Client: The target is an acetoacetate decarboxylase family protein from Phytoactinopolyspora.

Target sequence: MRHETEYPAPHFVSPTARGYVYAGYSIDAPAHAPFVRRSPRRMQAVDTLGELQDQLRDLPEVASTTLFQAVLMPPIPGSPRHDLLMLVQTADVAHTRAVSEQIQGTGPPPSMLLHAVNTHRIGDTEADMSGTFLFNHFSGPDAGTATSTWKAVTGWYTSKTGVDNSTLLEVEGESPFAIVNYVRLPGGAPGFLANQLGRPSFHRFVRPRLKDNDVRPMPLFYRAIKHTTGGPGRTQR

Starting minibinder: QKYTPSELFRLLAEIARRIKELARRIANDDDDDDDSDEYSSELSSIFSLLSSLSDDSSAVQAVFQLFFRFFFFS

Predicted starting complex, target first:
Amino acid sequence: MRHETEYPAPHFVSPTARGYVYAGYSIDAPAHAPFVRRSPRRMQAVDTLGELQDQLRDLPEVASTTLFQAVLMPPIPGSPRHDLLMLVQTADVAHTRAVSEQIQGTGPPPSMLLHAVNTHRIGDTEADMSGTFLFNHFSGPDAGTATSTWKAVTGWYTSKTGVDNSTLLEVEGESPFAIVNYVRLPGGAPGFLANQLGRPSFHRFVRPRLKDNDVRPMPLFYRAIKHTTGGPGRTQR
Amino acid sequence: QKYTPSELFRLLAEIARRIKELARRIANDDDDDDDSDEYSSELSSIFSLLSSLSDDSSAVQAVFQLFFRFFFFS
């Protein structure tokens, strides 16, 4: 018996050649509620990390940095509690470790540090840095299984939620997460969650495919509070 | 606006009832076309109401955890 695809696959564009360093900071995250309150400790960390972003921007190895501040943190078991997240794109995948060493040696220590590569991409997630970003963390048996499961459900998201972009990051090395997917949302986080969870097709199509492959999503929602671009790209054509 | 402890308890019990009934309706929906936003609108209403309550209360936090556990994780 053939399985029918109910949602057309989106158009995948070429992955970036960037390396990615994901630095998660757990400063003052809520434990049991999804809402993120004002925190003087987090505001101090934002200032310190903003200075680190300026230092990283000056390195030829760094293409961009973005500091994300959480706006909604669903209290899902196993979910990371990164109320601040810095995403650094390196000029080349070979540069991620040198950059992560700088991050670890300067400023507050991250609670989590991941090295990743972009393997699949829809549209351009960073075409507009204003608005709400979803960082969906997936645990799974391995990156290949998590990626193929993500590919199997992504057509539902582009068909039903109005999302037109996504950047899939495969995490290298030992990590509780196999992949991290980040997306610029067309609207706010509460509306996106309600539109997702309130569709019977999410529960009939998306959730079973995740469960059958032991792939567990842990979404966090952010806004970008500081985005820097480094020197001109160093890669020659 | 503030609620007395007994008013908050009754409101949270009603919200929990709405969450369970909505989950039952979604699970049993046999509509071929899920372009309707009726469930999304009800979820948004529940979420907005929860967000308007004080999150200093462990009872409010427990209802939030029920919401996400029921609809997302389980």

Consultant: All structures and binding effects here are computed predictions, not measurements.

Client: Give me a call on swapping the binder's serine 58 to glutamate: keep, cut, or indifferent?

Consultant: Indifferent; predicted binding is flat. This position in the third helix has no lasting contact with the target as either residue, so the added charge apparently finds no partner. The starting design remains the parent sequence.

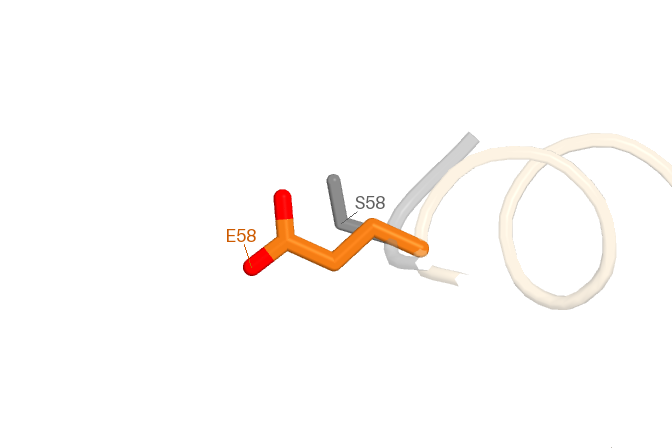
Serine 58 to glutamate, old side chain gray and new orange, with no target residue near enough to appear in blue. Dashes in these pictures mark polar contacts in a single prediction; the text follows the consensus of the predictions, so the two can differ.

Client: How does the candidate with aspartate 55 to tryptophan compare with the parent sequence?

Consultant: It matches it closely in predicted affinity. Asp55, in the loop before the third helix, has no steady partner, whereas tryptophan lies against the target's Ala33, Phe35 and Arg37. A large ring suits that surface chemically, yet the contacts bring no clear gain, and Asp55 stays.

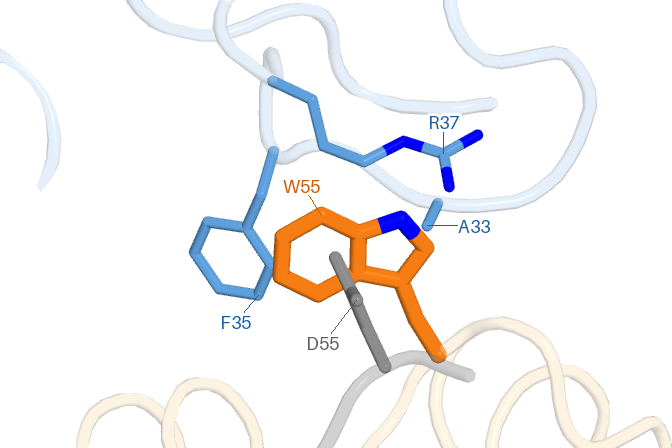
Aspartate 55 to tryptophan, with target residues Ala33, Phe35 and Arg37.

Client: Is glutamine 65 to valine predicted to bind more strongly?

Consultant: No, it appears comparable. Gln65, in the third helix, hydrogen-bonds to the target's His32. Valine cannot, and rests on the target's Pro75 instead, while the binder's Asp34 loses touch with the target's Pro200. The hydrogen bond looks dispensable, but the swap is not adopted.

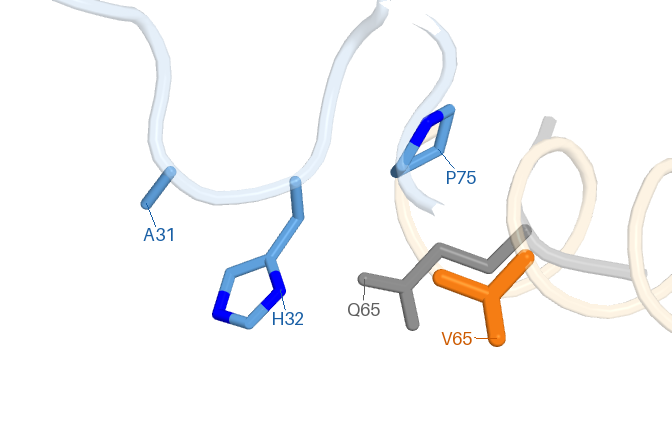
Glutamine 65 to valine, with target residues Ala31, His32 and Pro75.

Client: Good or bad for binding: glutamine 65 to alanine?

Consultant: Neither, by prediction. Alanine gives up the bond to the target's His32 and makes no stable contact in return. The binder's Phe47 and Phe72 also leave the target's Pro34 and Pro217, respectively. Since so small a side chain suffices, Gln65 probably contributes little, though it stays.

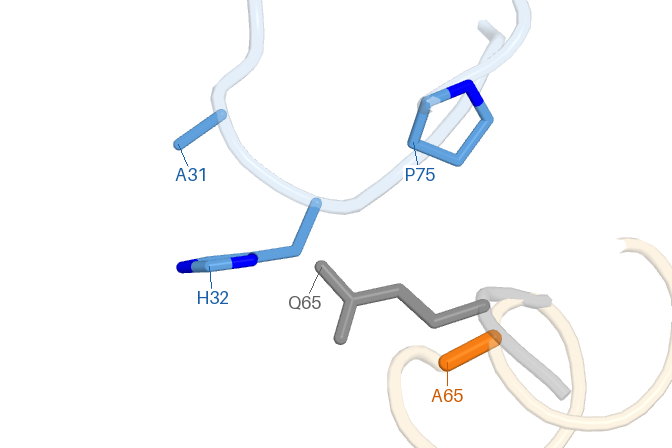
Glutamine 65 to alanine, with target residues Ala31, His32 and Pro75.

Client: Is phenylalanine 73 to glycine an upgrade?

Consultant: No, it's a predicted sideways move. Phe73, ending the third helix, covers the target's Ile76 and Pro77. Glycine loses that packing but makes a backbone hydrogen bond to the target's Arg207, and the binder's Asp34 slips off the target's Pro200. The ring seems expendable; the parent sequence stands.

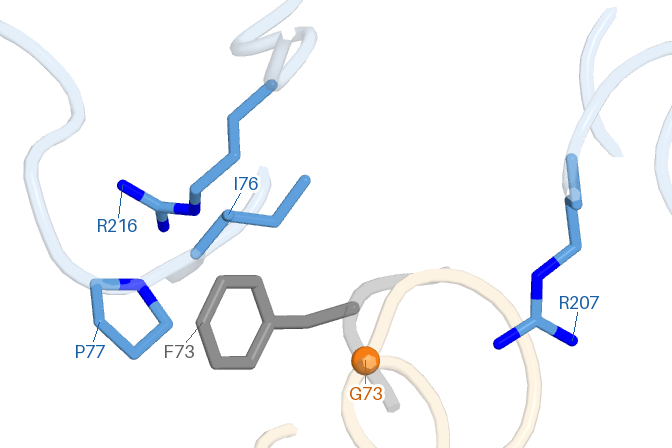
Phenylalanine 73 to glycine, with target residues Ile76, Pro77, Arg207 and Arg216.

Client: Does phenylalanine 71 to tryptophan improve affinity?

Consultant: No, computed affinity is steady. Both rings sit against the target's Leu197 from the third helix, and tryptophan also reaches its His203. Meanwhile the binder's Phe47 leaves the target's Pro34, and Phe72 leaves its Pro219. Those losses may offset the extra reach, and Phe71 stays.

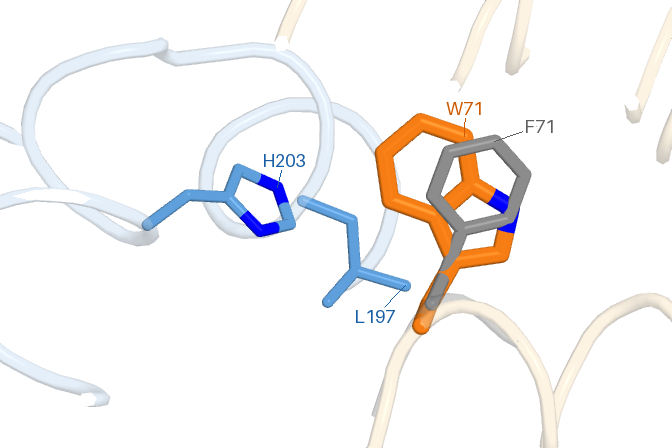
Phenylalanine 71 to tryptophan, with target residues Leu197 and His203.

Client: Keep, cut, or indifferent on glutamine 65 to threonine?

Consultant: Indifferent; modelled binding is level, so the swap is set aside. Threonine is polar but shorter, and nothing replaces the bond to the target's His32. The binder's Phe72 trades contact with the target's Pro217 for a backbone hydrogen bond to its Arg207.

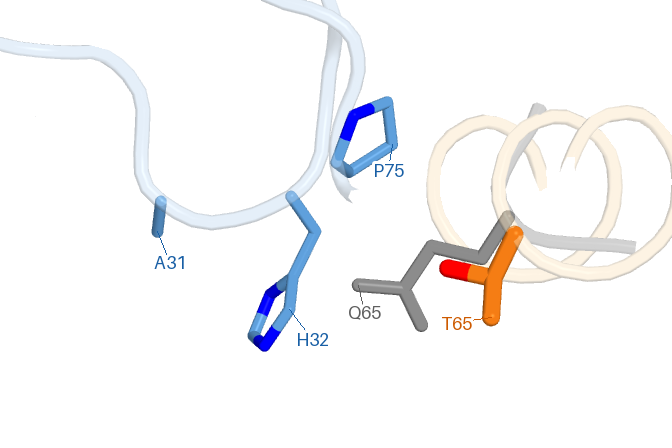
Glutamine 65 to threonine, with target residues Ala31, His32 and Pro75.

Client: How does glutamine 65 to glutamate compare with the parent sequence?

Consultant: Their predicted affinities are close. Glutamate leans on the target's Pro75 instead of bonding to its His32, while the binder's Gln61 picks up hydrogen bonds to that histidine and the target's Ala31 backbone. Position 65 accepts small, nonpolar, polar and charged residues alike, which suggests little depends on it. Glutamine stays.

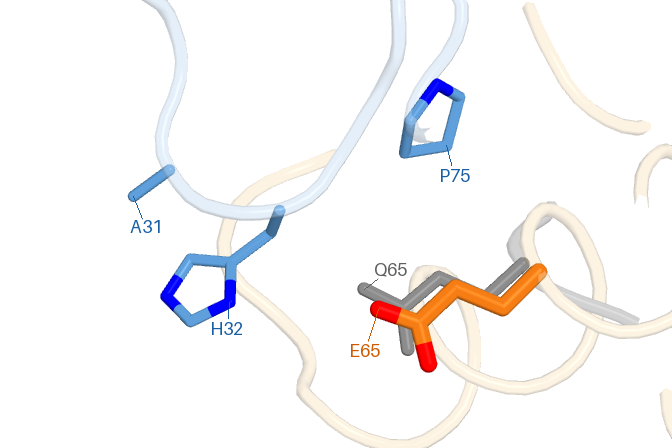
Glutamine 65 to glutamate, with target residues Ala31, His32 and Pro75.

Client: Is serine 36 to alanine predicted to bind more strongly?

Consultant: Yes, it appears to, and this candidate becomes the parent sequence. Ser36, at the start of the second helix, has no settled contact; alanine nestles against the target's Arg199. Its methyl group suits arginine's nonpolar stem, and alanine favors helices.

The binder's neighboring acidic loop also rearranges. Asp33 takes over the salt bridge to the target's Lys160 from Asp34, which also lets go of the target's Arg199 and Pro200. The binder's Asp31 settles against the target's Ser201 and Arg204. The predicted gain could come from the methyl, the loop shift, or both.

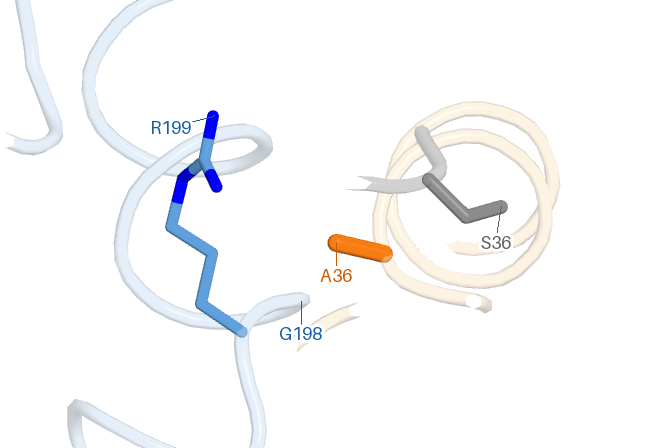
Serine 36 to alanine, with target residues Gly198 and Arg199.

Client: Good or bad: phenylalanine 73 to histidine?

Consultant: Neither, as modelled. In this parent sequence Phe73 only grazes the target's Arg207, while histidine's smaller, more polar ring rests on its Pro77. The position seems loosely held, and the swap is not carried forward.

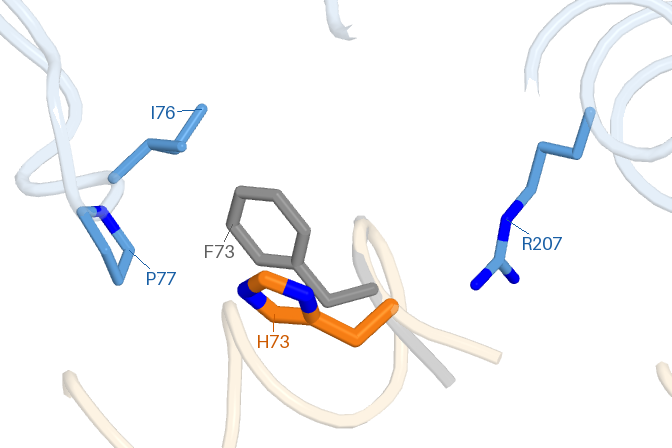
Phenylalanine 73 to histidine, with target residues Ile76, Pro77 and Arg207.

Client: Is phenylalanine 68 to arginine an upgrade?

Consultant: No, the prediction is a sideways move. Phe68, in the third helix, fits against the target's Pro34, Pro74 and Pro75; arginine touches its Pro77 instead. The binder's Phe47 shifts from the target's Pro34, Phe35 and Leu72 to its Leu193 and Ala194, and the binder's Asp30 gains a backbone hydrogen bond to the target's Arg204. Losing a ring among prolines might seem costly, but the rearrangement may compensate. Phe68 stays.

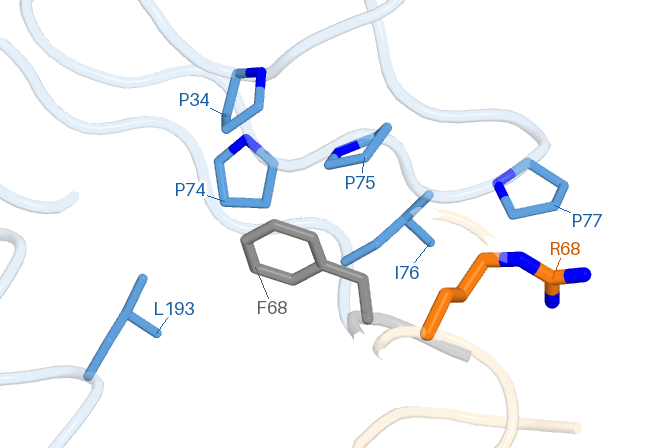
Phenylalanine 68 to arginine, with target residues Pro34, Pro74, Pro75, Ile76, Pro77 and Leu193.

Client: Does phenylalanine 64 to tryptophan improve affinity?

Consultant: Yes, predicted affinity improves. Phe64, in the third helix, lies on the target's Pro34 and Phe35. Tryptophan holds both and extends to its Ala33, although the binder's Phe47 loses the target's Pro34. The broader ring probably covers this nonpolar loop more fully. Trp64 joins Ala36 in the parent sequence.

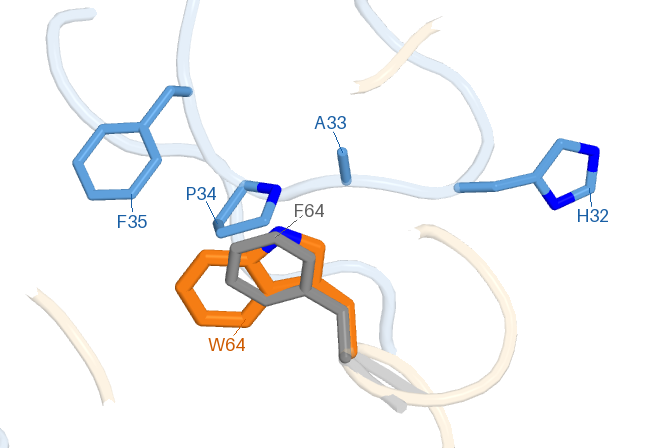
Phenylalanine 64 to tryptophan, with target residues His32, Ala33, Pro34 and Phe35.

Client: Keep, cut, or indifferent on phenylalanine 73 to tyrosine?

Consultant: Indifferent; expected binding is flat. Here both rings contact the target's Ile76 and Pro77, and the added hydroxyl finds no partner. The binder's Asp31 also comes away from the target's Ser201 and Arg204. The parent sequence is unchanged.

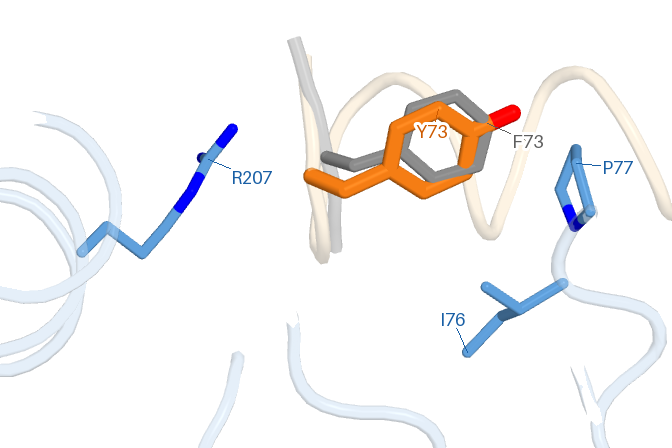
Phenylalanine 73 to tyrosine, with target residues Ile76, Pro77 and Arg207.

Client: How does aspartate 31 to threonine compare with the parent sequence?

Consultant: It outperforms it in predicted affinity and becomes the new parent sequence. Asp31, in the acidic loop, sits against the target's Ser201 and Arg204 without forming a salt bridge. Threonine makes a backbone hydrogen bond to that arginine, and the binder's Asp32 gains a salt bridge to the target's Lys160. Removing a charge from a crowded run of aspartates may let the loop settle better, so the benefit could be indirect.

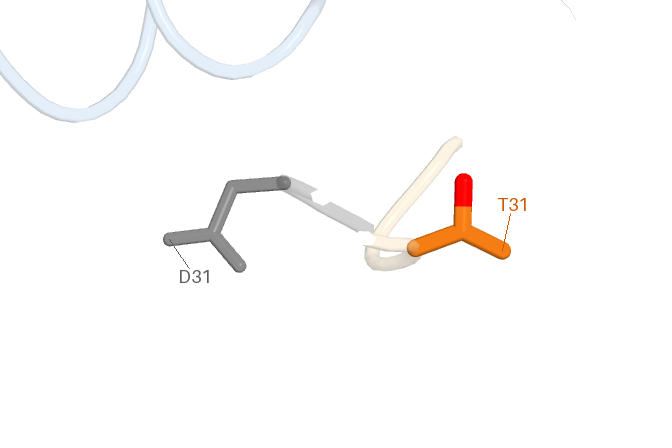
Aspartate 31 to threonine, with the old binder laid onto the new pose and no target residue close enough to draw.

Client: Is phenylalanine 72 to leucine predicted to bind more strongly?

Consultant: No, it appears comparable. Phe72, late in the third helix, fills a patch formed by the target's Ile76, Leu197, Pro217 and Pro219. Leucine retains only Ile76 and Pro219, while the binder's Phe70 gains a backbone hydrogen bond to the target's Arg207. A smaller hydrophobic residue seems adequate, but Phe72 stays.

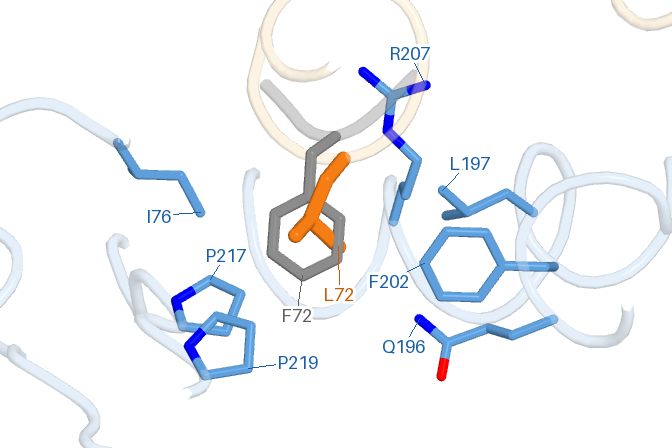
Phenylalanine 72 to leucine, with target residues including Ile76, Leu197, Pro217 and Pro219.

Client: Good or bad in the current parent sequence: serine 58 to glutamate?

Consultant: Neither, in the prediction. Again, neither residue engages the target. The binder's Phe72 exchanges the target's Pro217 for its Leu193, a shift with no evident link to position 58. Serine stays.

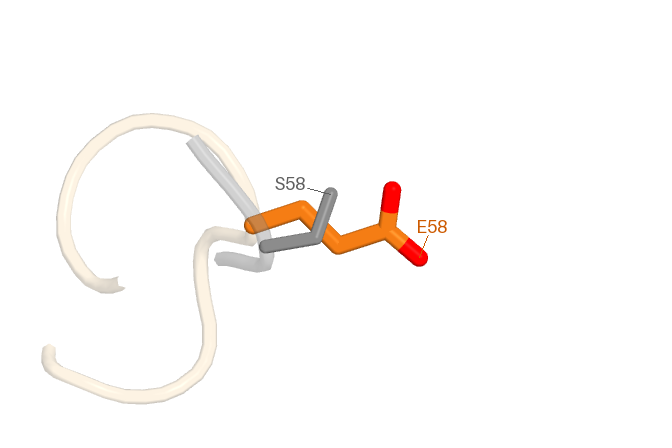
Serine 58 to glutamate, with no target residue within drawing range.

Client: Is phenylalanine 73 to threonine an upgrade?

Consultant: No, it's another predicted sideways move, and Phe73 stays. The ring now lies against the target's Ile76 and Arg216, whereas threonine merely brushes its Ile76 and Arg207. Together with glycine, histidine and tyrosine, this suggests the position needs no particular side chain.

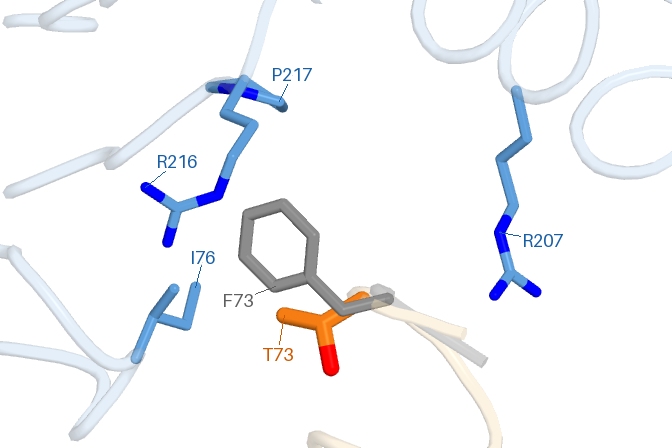
Phenylalanine 73 to threonine, with target residues Ile76, Arg207, Arg216 and Pro217.

Client: Which design comes out best?

Consultant: The one combining serine 36 to alanine, phenylalanine 64 to tryptophan and aspartate 31 to threonine. It is predicted to bind far better than the start, with a confidently modelled interface.

Final sequence: QKYTPSELFRLLAEIARRIKELARRIANDDTDDDDADEYSSELSSIFSLLSSLSDDSSAVQAVWQLFFRFFFFS

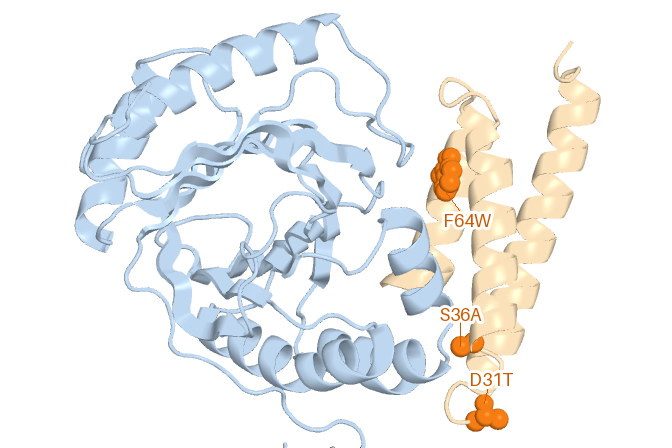
The final complex, target pale blue and binder pale orange, with side chains that differ from the start as orange spheres.

Client: What does this target want from a binder?

Consultant: The predictions favor broad nonpolar coverage beside an acidic loop. Binder position 64 prefers tryptophan to phenylalanine over the target's Ala33, Pro34 and Phe35. The binder's Phe47 and Phe68 cover that loop and nearby prolines, while Leu43, Phe67, Phe71 and Phe72 gather around the target's Leu197. The binder's Ile26 and Tyr39 lie over the target's Gly198 and Pro200. Of these supporting positions, only 68, 71 and 72 are varied, and each tolerates its swap.

On the polar side, the predictions favor alanine at binder position 36 against the target's Arg199, and threonine at 31, with its backbone bonded to the target's Arg204. The binder's Asp32 and Asp33 pair with the target's Lys160, and Asp33 also engages its Arg199 and Ser201.

No swap here is clearly predicted to weaken binding, so what to avoid is mostly wasted effort: the changes at binder positions 58, 65 and 73, and extra bulk at 55 or 71, where more contact brings no predicted gain.